Reading the interface between a minibinder and a regulatory protein

The starting design is a 64-residue minibinder whose two helices, joined by an acidic loop, lie against a mostly helical surface of its target, a regulatory protein. All structures and outcomes here are computed rather than measured, with effects on binding inferred from models of the complex.

Target sequence: MGFKKLPDSELKVMKFIWGLEKKVASGEVVEAMKQTYGWNKNTTLTILSKLAKKNYLYSQKTSKCTYYTIAVREKDYLKVETKKFFSFFIIIL

Starting binder: SLAKAIIAAIAIAIFIRKNIGKLQKILNSDEEEDDGDDEEEDMKLLKSFFSMQQTFEKAVSELQ

Predicted complex (target, then binder):
């Protein structure tokens, strides 16, 4: 398995954003991760930056904050991961 | 533990056997057809399989 899979922390953030169906401000994500997992602000902002760098999110900076929109749909992520695991699982059986 | 990994693998094998037709359709579909009524059911199936995948991978990582 040589290709990049989202770490659990990044997946948690993507699951939140996928549920919104609209762009989200970085502060909204920070608050959601604090309430759900107790993460500090810098942890969440770092993860958002990594997701944007990996092209899972598009980022748009304004004078006040950064907004994110989905670049990779949840269905497409799940299809890719399922294909990889299905192929792997069949081979080891 | 090894037992947890084996139990998770058996659960996955059963799930695949039960749902192989639907899984193959979802995984091999291009984006050409519009199956709007099936999309919610497809997402439930994919999410269930992904959850079992994560459980299995965690159990295996604990062996290493």
């Amino acid at each position: 398995m040589g290709f990049k899979k989202l770490p659990d922390s990044e997946l948690k953030v993507m699951k939140f954003i996928w549920g919104l169906e609209k762009k989200v401000a970085s502060g909204e994500v920070v608050e959601a991760m604090k309430q759900t997992y107790g993460w500090n602000k810098n942890t969440t902002l770092t993860i958002l930056s990594k997701l944007a760098k990996k092209n899972y999110l598009y980022s748009q900076k304004t004078s006040k904050c950064t907004y994110y929109t989905i670049a990779v749909r949840e269905k497409d992520y799940l299809k890719v991961e399922t294909k990889k695991f299905f192929s792997f699982f069949i081979i080891i059986l | 533990s090894l037992a947890k990994a084996i139990i998770a693998a058996i659960a996955i094998a059963i799930f695949i056997r039960k749902n192989i037709g639907k899984l193959q359709k979802i995984l091999n579909s291009d984006e050409e057809e519009d199956d709007g009524d099936d999309e919610e059911e497809d997402m439930k199936l994919l999410k269930s399989f992904f959850s079992m995948q994560q459980t299995f991978e965690k159990a295996v990582s604990e062996l290493q």

On the binder's first helix, A9, I12, I16 and I20 cover the target's F85, F86 and F89, while L27 rests against target K79, T82 and K83. On the second helix, M43, L46, F49 and F50 follow the target from E74 to F85, with F50 also reaching target L11. Salt bridges join binder E31, K47 and E57 to target R73, E74 and K5, respectively. Each candidate is made from the best design so far, called the baseline, and is compared with it.

What does I20F+F50V do to the starting design? Binder I20 touches target F86, and F50 sits among target L11, Y77, L78 and E81. The pair is predicted to destabilize the complex. F20 keeps F86 and adds target I90, but V50 retains only L78. The loss of the ring at position 50 is a likely cause, although this candidate does not separate the two substitutions.

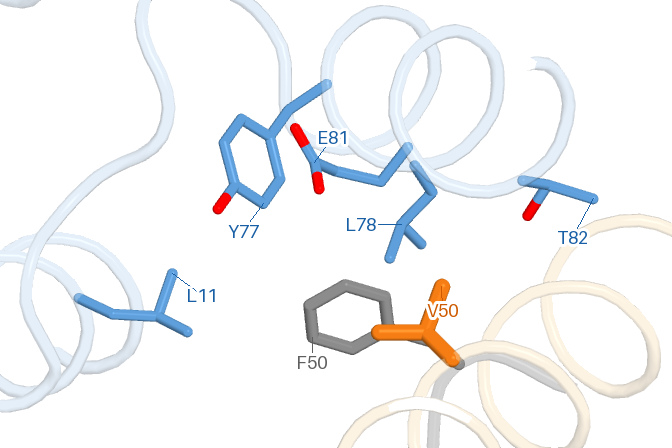
F50V is shown with target L11, Y77, L78, E81 and T82, with the old side chain in gray, the new one in orange and target residues in blue. Each close-up shows one of several predicted models, with close polar atoms joined by dashes; the discussion ignores those that don't recur across predictions.

How does A13L+E39H fare? Binder A13 only grazes target F89, and E39 is just within reach of target K75. Predicted binding is about the same. L13 now lies against F89, while H39 stays marginal. Binder I16 loses its contact with F89 and I20 loses target F86, so the new packing may simply replace the old.

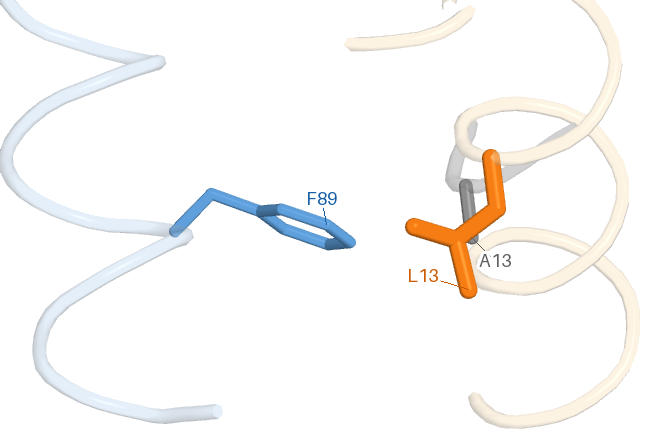
A13L is shown beside target F89.

What follows from I16M+E31D? Binder I16 lies against target F86 and F89, and E31 in the loop pairs with target R73 near the like charge of target D76. The predicted stability of the complex hardly changes. M16 touches the same two rings, suggesting that methionine can fill this hydrophobic role, while D31 only brushes target R73 and K79.

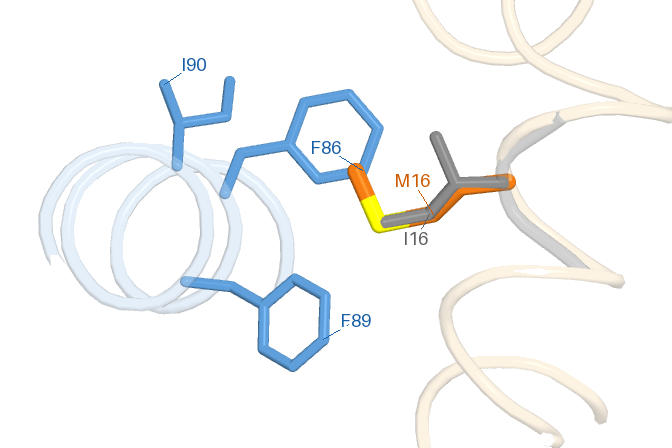
I16M is shown with target F86, F89 and I90.

And what of E31D alone? It shortens the acidic side chain that bridges to target R73. Again, predicted binding is essentially unchanged. This time D31 forms salt bridges with target R73 and K79, still close to D76. Since the outcome is similar with or without these bridges, they probably contribute little.

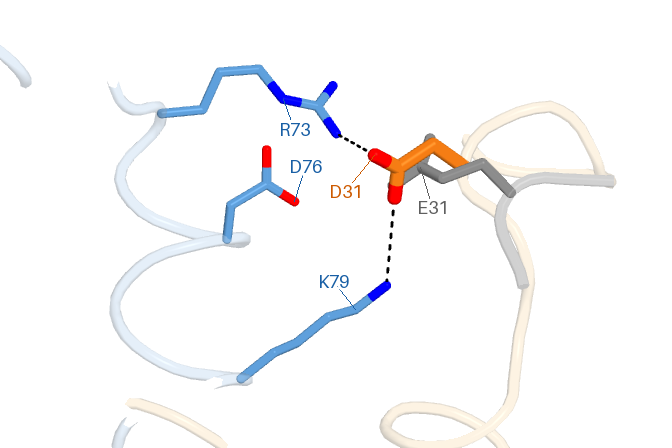
E31D is shown with target R73, D76 and K79.

What happens with Q53H? Binder Q53, on the second helix, rests on target F85. Predicted binding is weaker. H53 still touches F85, and binder Q24 and F56 gain contacts with target F86 and F89, respectively. These contacts do not explain the decline.

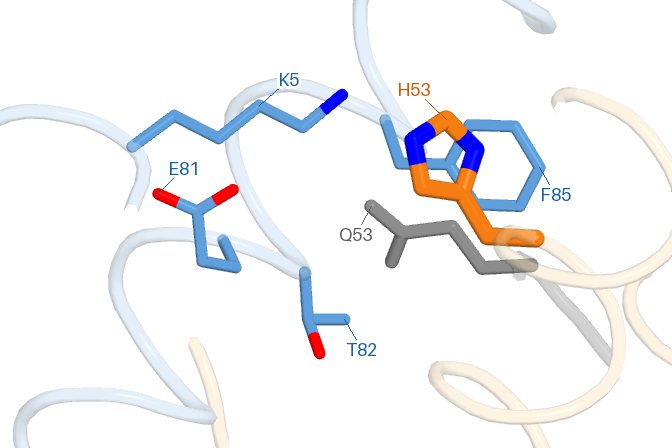
Q53H is shown with target K5, E81, T82 and F85.

How does the complex respond to L46H? Binder L46 sits against target L78 and T82. The substitution is predicted to destabilize the complex greatly. The model gives no reliable placement, so no new contacts can be described. A plausible reason is that a polar, rigid ring fits poorly where leucine supplied hydrophobic packing in the middle of the interface.

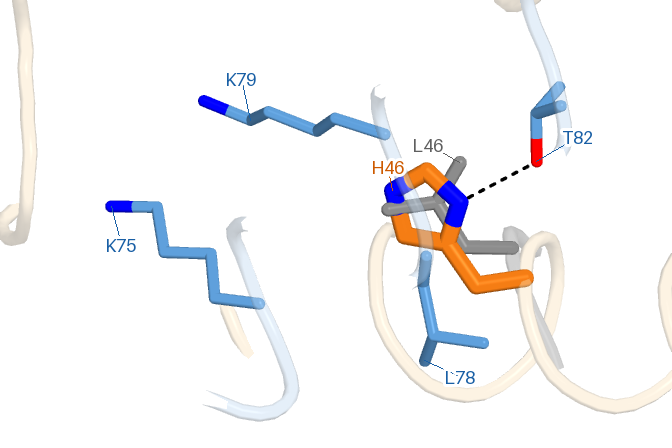
The site of L46H is shown with target K75, L78, K79 and T82.

What does the added hydroxyl of F49Y do? Binder F49 contacts target T82 and F85. The candidate has weaker predicted binding. Y49 keeps both partners, and binder Q24 gains target F86, so the contacts offer no clear cause. One possibility is that the hydroxyl is partly buried without a good hydrogen-bond partner.

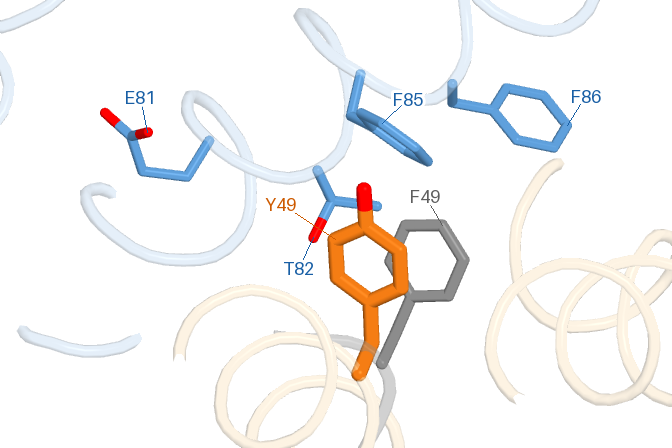
F49Y is shown with target E81, T82, F85 and F86.

What comes of exchanging a charge for a ring in E57W? Binder E57 forms a salt bridge with K5, in a loop of the target. Predicted binding stays about level. W57 gives up the bridge and lies against target K5, F85 and F88, so the added packing may roughly offset the lost charge pair.

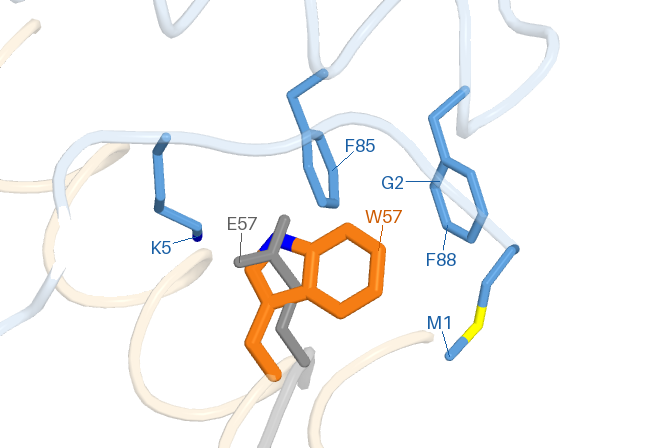
E57W is shown with target M1, G2, K5, F85 and F88.

Where does L27T+F50W lead? Binder L27 touches target K79, T82 and K83 and has a backbone hydrogen bond to K83, while F50 meets target L11, Y77, L78 and E81. Together the substitutions are predicted to destabilize the complex. T27 keeps the hydrogen bond but loses K79. W50 holds L11 and L78 and reaches target K15, but leaves Y77 and E81. Reduced packing at 27, a poorer fit at 50, or both could be responsible.

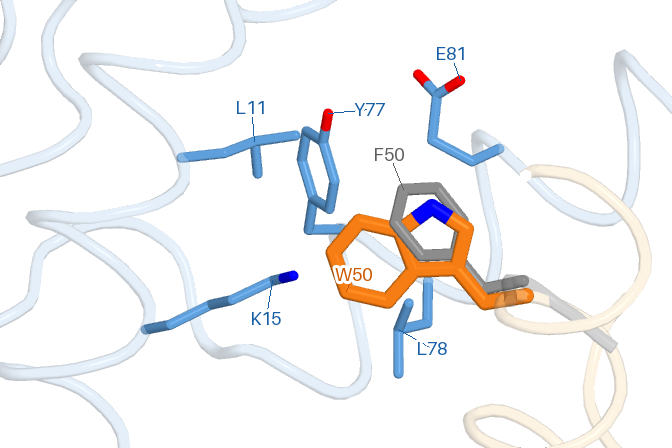
F50W is shown with target L11, K15, Y77, L78 and E81.

What is the effect of I12V+K47R? Binder I12 touches target F85 and F89, and K47 pairs with target E74. Predicted binding is stronger, and both substitutions enter the baseline. V12 keeps F85, R47 keeps the bridge to E74, and binder F56 now meets F89. Arginine may pair with the carboxylate more favorably, or valine may let its neighbors settle closer, but neither is tested alone.

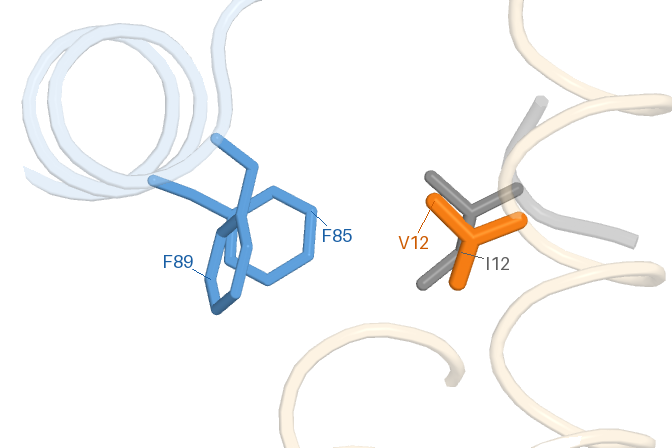
I12V is shown with target F85 and F89.

What does G36E change? Binder G36, early in the second helix, has no consistent contact with the target. The substitution is predicted to stabilize the complex and is carried forward. E36 has no lasting target contact either, but binder E32 now bridges to target R73 and K75, and binder E39 to K75. The effect is probably indirect: glutamate favors a helix more than glycine does, which could position its acidic neighbors, and it adds negative charge near a basic patch.

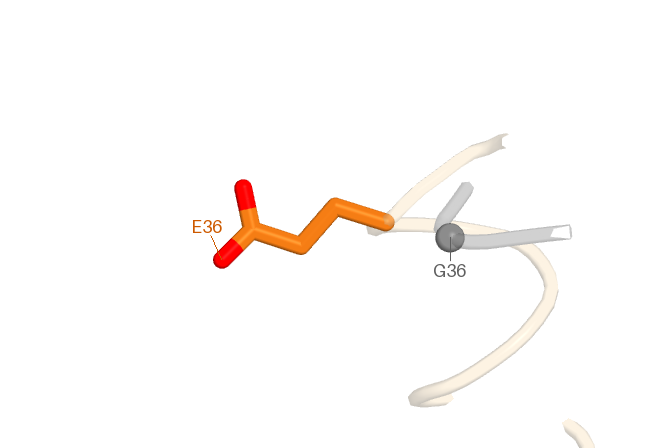
G36E is shown with no target residue close enough to be drawn.

How does M43N compare with this baseline? Binder M43 lies along target E74 and K75. Predicted binding is far weaker. N43 touches only K75, and although binder I26 and E39 gain some packing, the bridges from binder E32 and E39 to K75 disappear, as does the contact of binder L46 with that lysine. The short, polar asparagine probably cannot cover the hydrocarbon portions of these charged target side chains as methionine does.

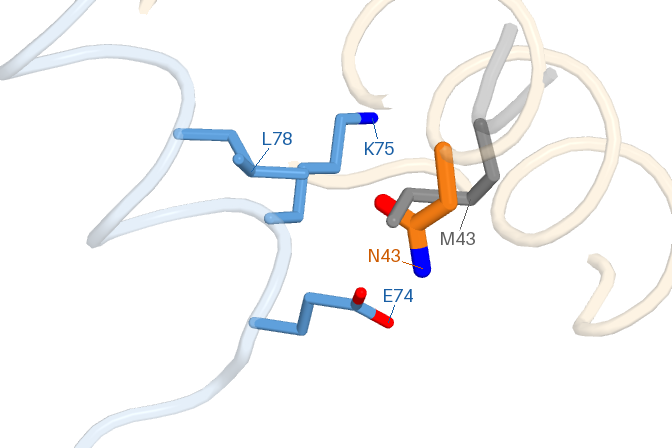
M43N is shown with target E74, K75 and L78.

What does F50I do on its own? The ring of binder F50 spans target L11, Y77, L78 and E81. The change is predicted to destabilize the complex severely. I50 touches target L78, E81 and T82 but reaches neither L11 nor Y77. Other contacts shift too, and binder E32 loses its bridge to target K75. Hydrophobic character alone seems insufficient here, and the site probably needs the reach and flat shape of phenylalanine.

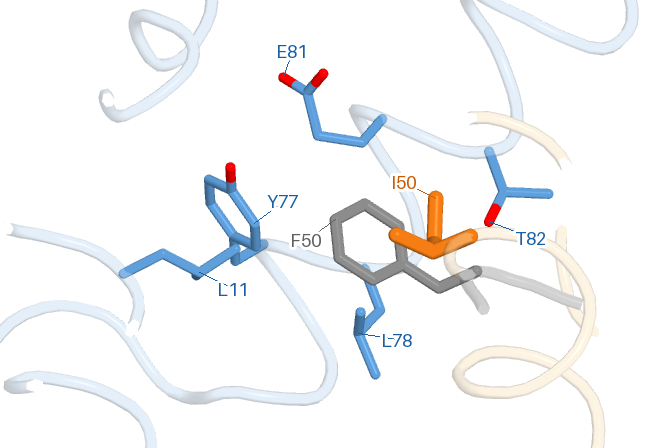
F50I is shown with target L11, Y77, L78, E81 and T82.

What happens with L27W? In the baseline, binder L27, near the end of the first helix, touches target K79, T82, K83 and F86 and has a backbone hydrogen bond to K83. Predicted binding is far stronger, and W27 joins the baseline. It keeps all those packing partners and hydrogen-bonds to T82 in place of K83, while binder I26 and L46 gain contact with K79. The broad indole likely fills this space more completely, lying against the lysine chains and the neighboring phenyl ring, and the new hydrogen bond may help.

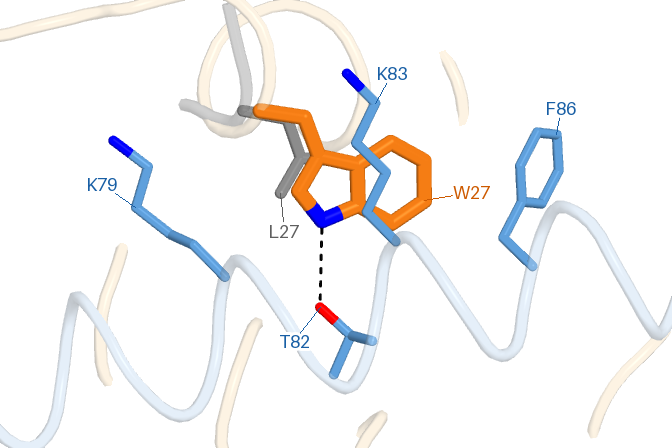
L27W is shown with target K79, T82, K83 and F86.

How does E39D fare? Binder E39 both rests against target K75 and forms a salt bridge with it. There is no appreciable change in predicted binding. The shorter D39 keeps the bridge without the packing, and binder S29 loses a backbone hydrogen bond to target K79. Neither lost contact appears essential.

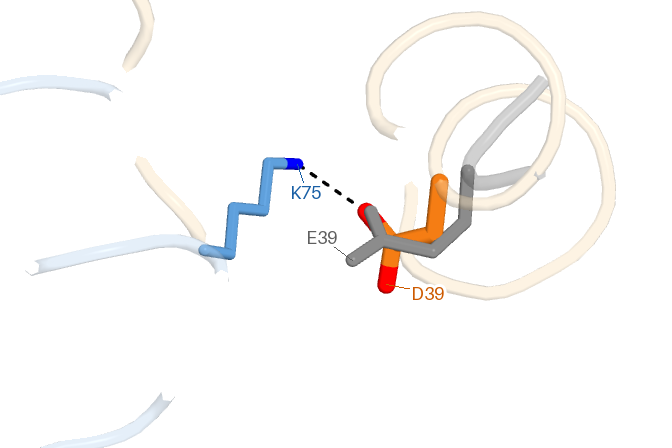
E39D is shown beside target K75.

What about M43L? Binder M43 still lies along target E74 and K75. The complex is predicted to be about as stable as before, and the baseline keeps methionine. L43 preserves both contacts. Leucine is close to asparagine in size, so their contrasting outcomes suggest that this position depends on a nonpolar side chain.

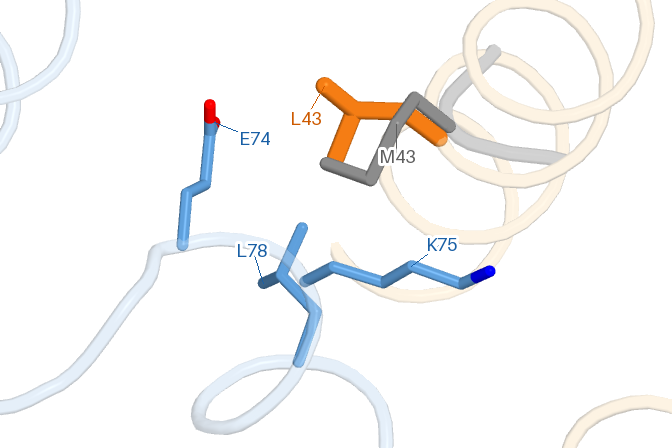
M43L is shown with target E74, K75 and L78.

What does reversing a charge with E39K do? Binder E39 has its packing contact and salt bridge with target K75. Predicted binding is much the same. K39 makes no persistent target contact, and binder D42 also loses its bridge to K75. These charge pairs may be worth little because water competes for them, which also cautions against attributing the earlier G36E gain to the E39 bridge.

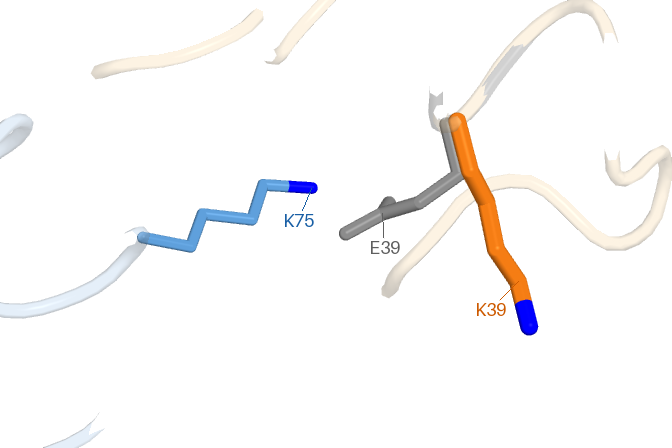
E39K is shown beside target K75.

The best design overall is I12V+L27W+G36E+K47R. Its predicted binding is far stronger than that of the starting design, and its interface is modelled with confidence.

Final binder: SLAKAIIAAIAVAIFIRKNIGKLQKIWNSDEEEDDEDDEEEDMKLLRSFFSMQQTFEKAVSELQ

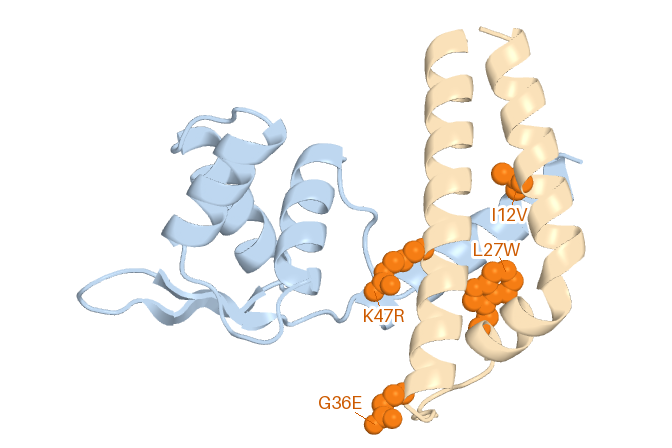
The whole final complex is shown with the target in pale blue, the binder in pale orange and the side chains that differ from the start as orange spheres.

Against this target, the predictions favor well-fitted hydrophobic packing along the helical stretch from E74 to F89. At binder position 27 they favor tryptophan, set among target K79, T82, K83 and F86. At 50 they favor phenylalanine, which reaches both target L11 and Y77. Isoleucine there gives far weaker predicted binding, and the candidates with valine or tryptophan also lose ground, though each carries a second substitution. Binder position 43 takes methionine or leucine, and among the residues tried, 46 does best with leucine, 49 with phenylalanine and 53 with glutamine.

Around this core, the favored design keeps nonpolar side chains at binder positions 9, 12, 16, 20 and 56 over the target's phenylalanines, with V12 and R47 supported only as a pair. Glutamate is preferred to glycine at 36, even without direct contact. Binder positions 31, 39 and 57 tolerate the loss of their salt bridges in the candidates tried. What the predictions advise against is adding polarity to the central packing residues, as in M43N, L46H and F49Y, or giving up the phenyl ring at position 50.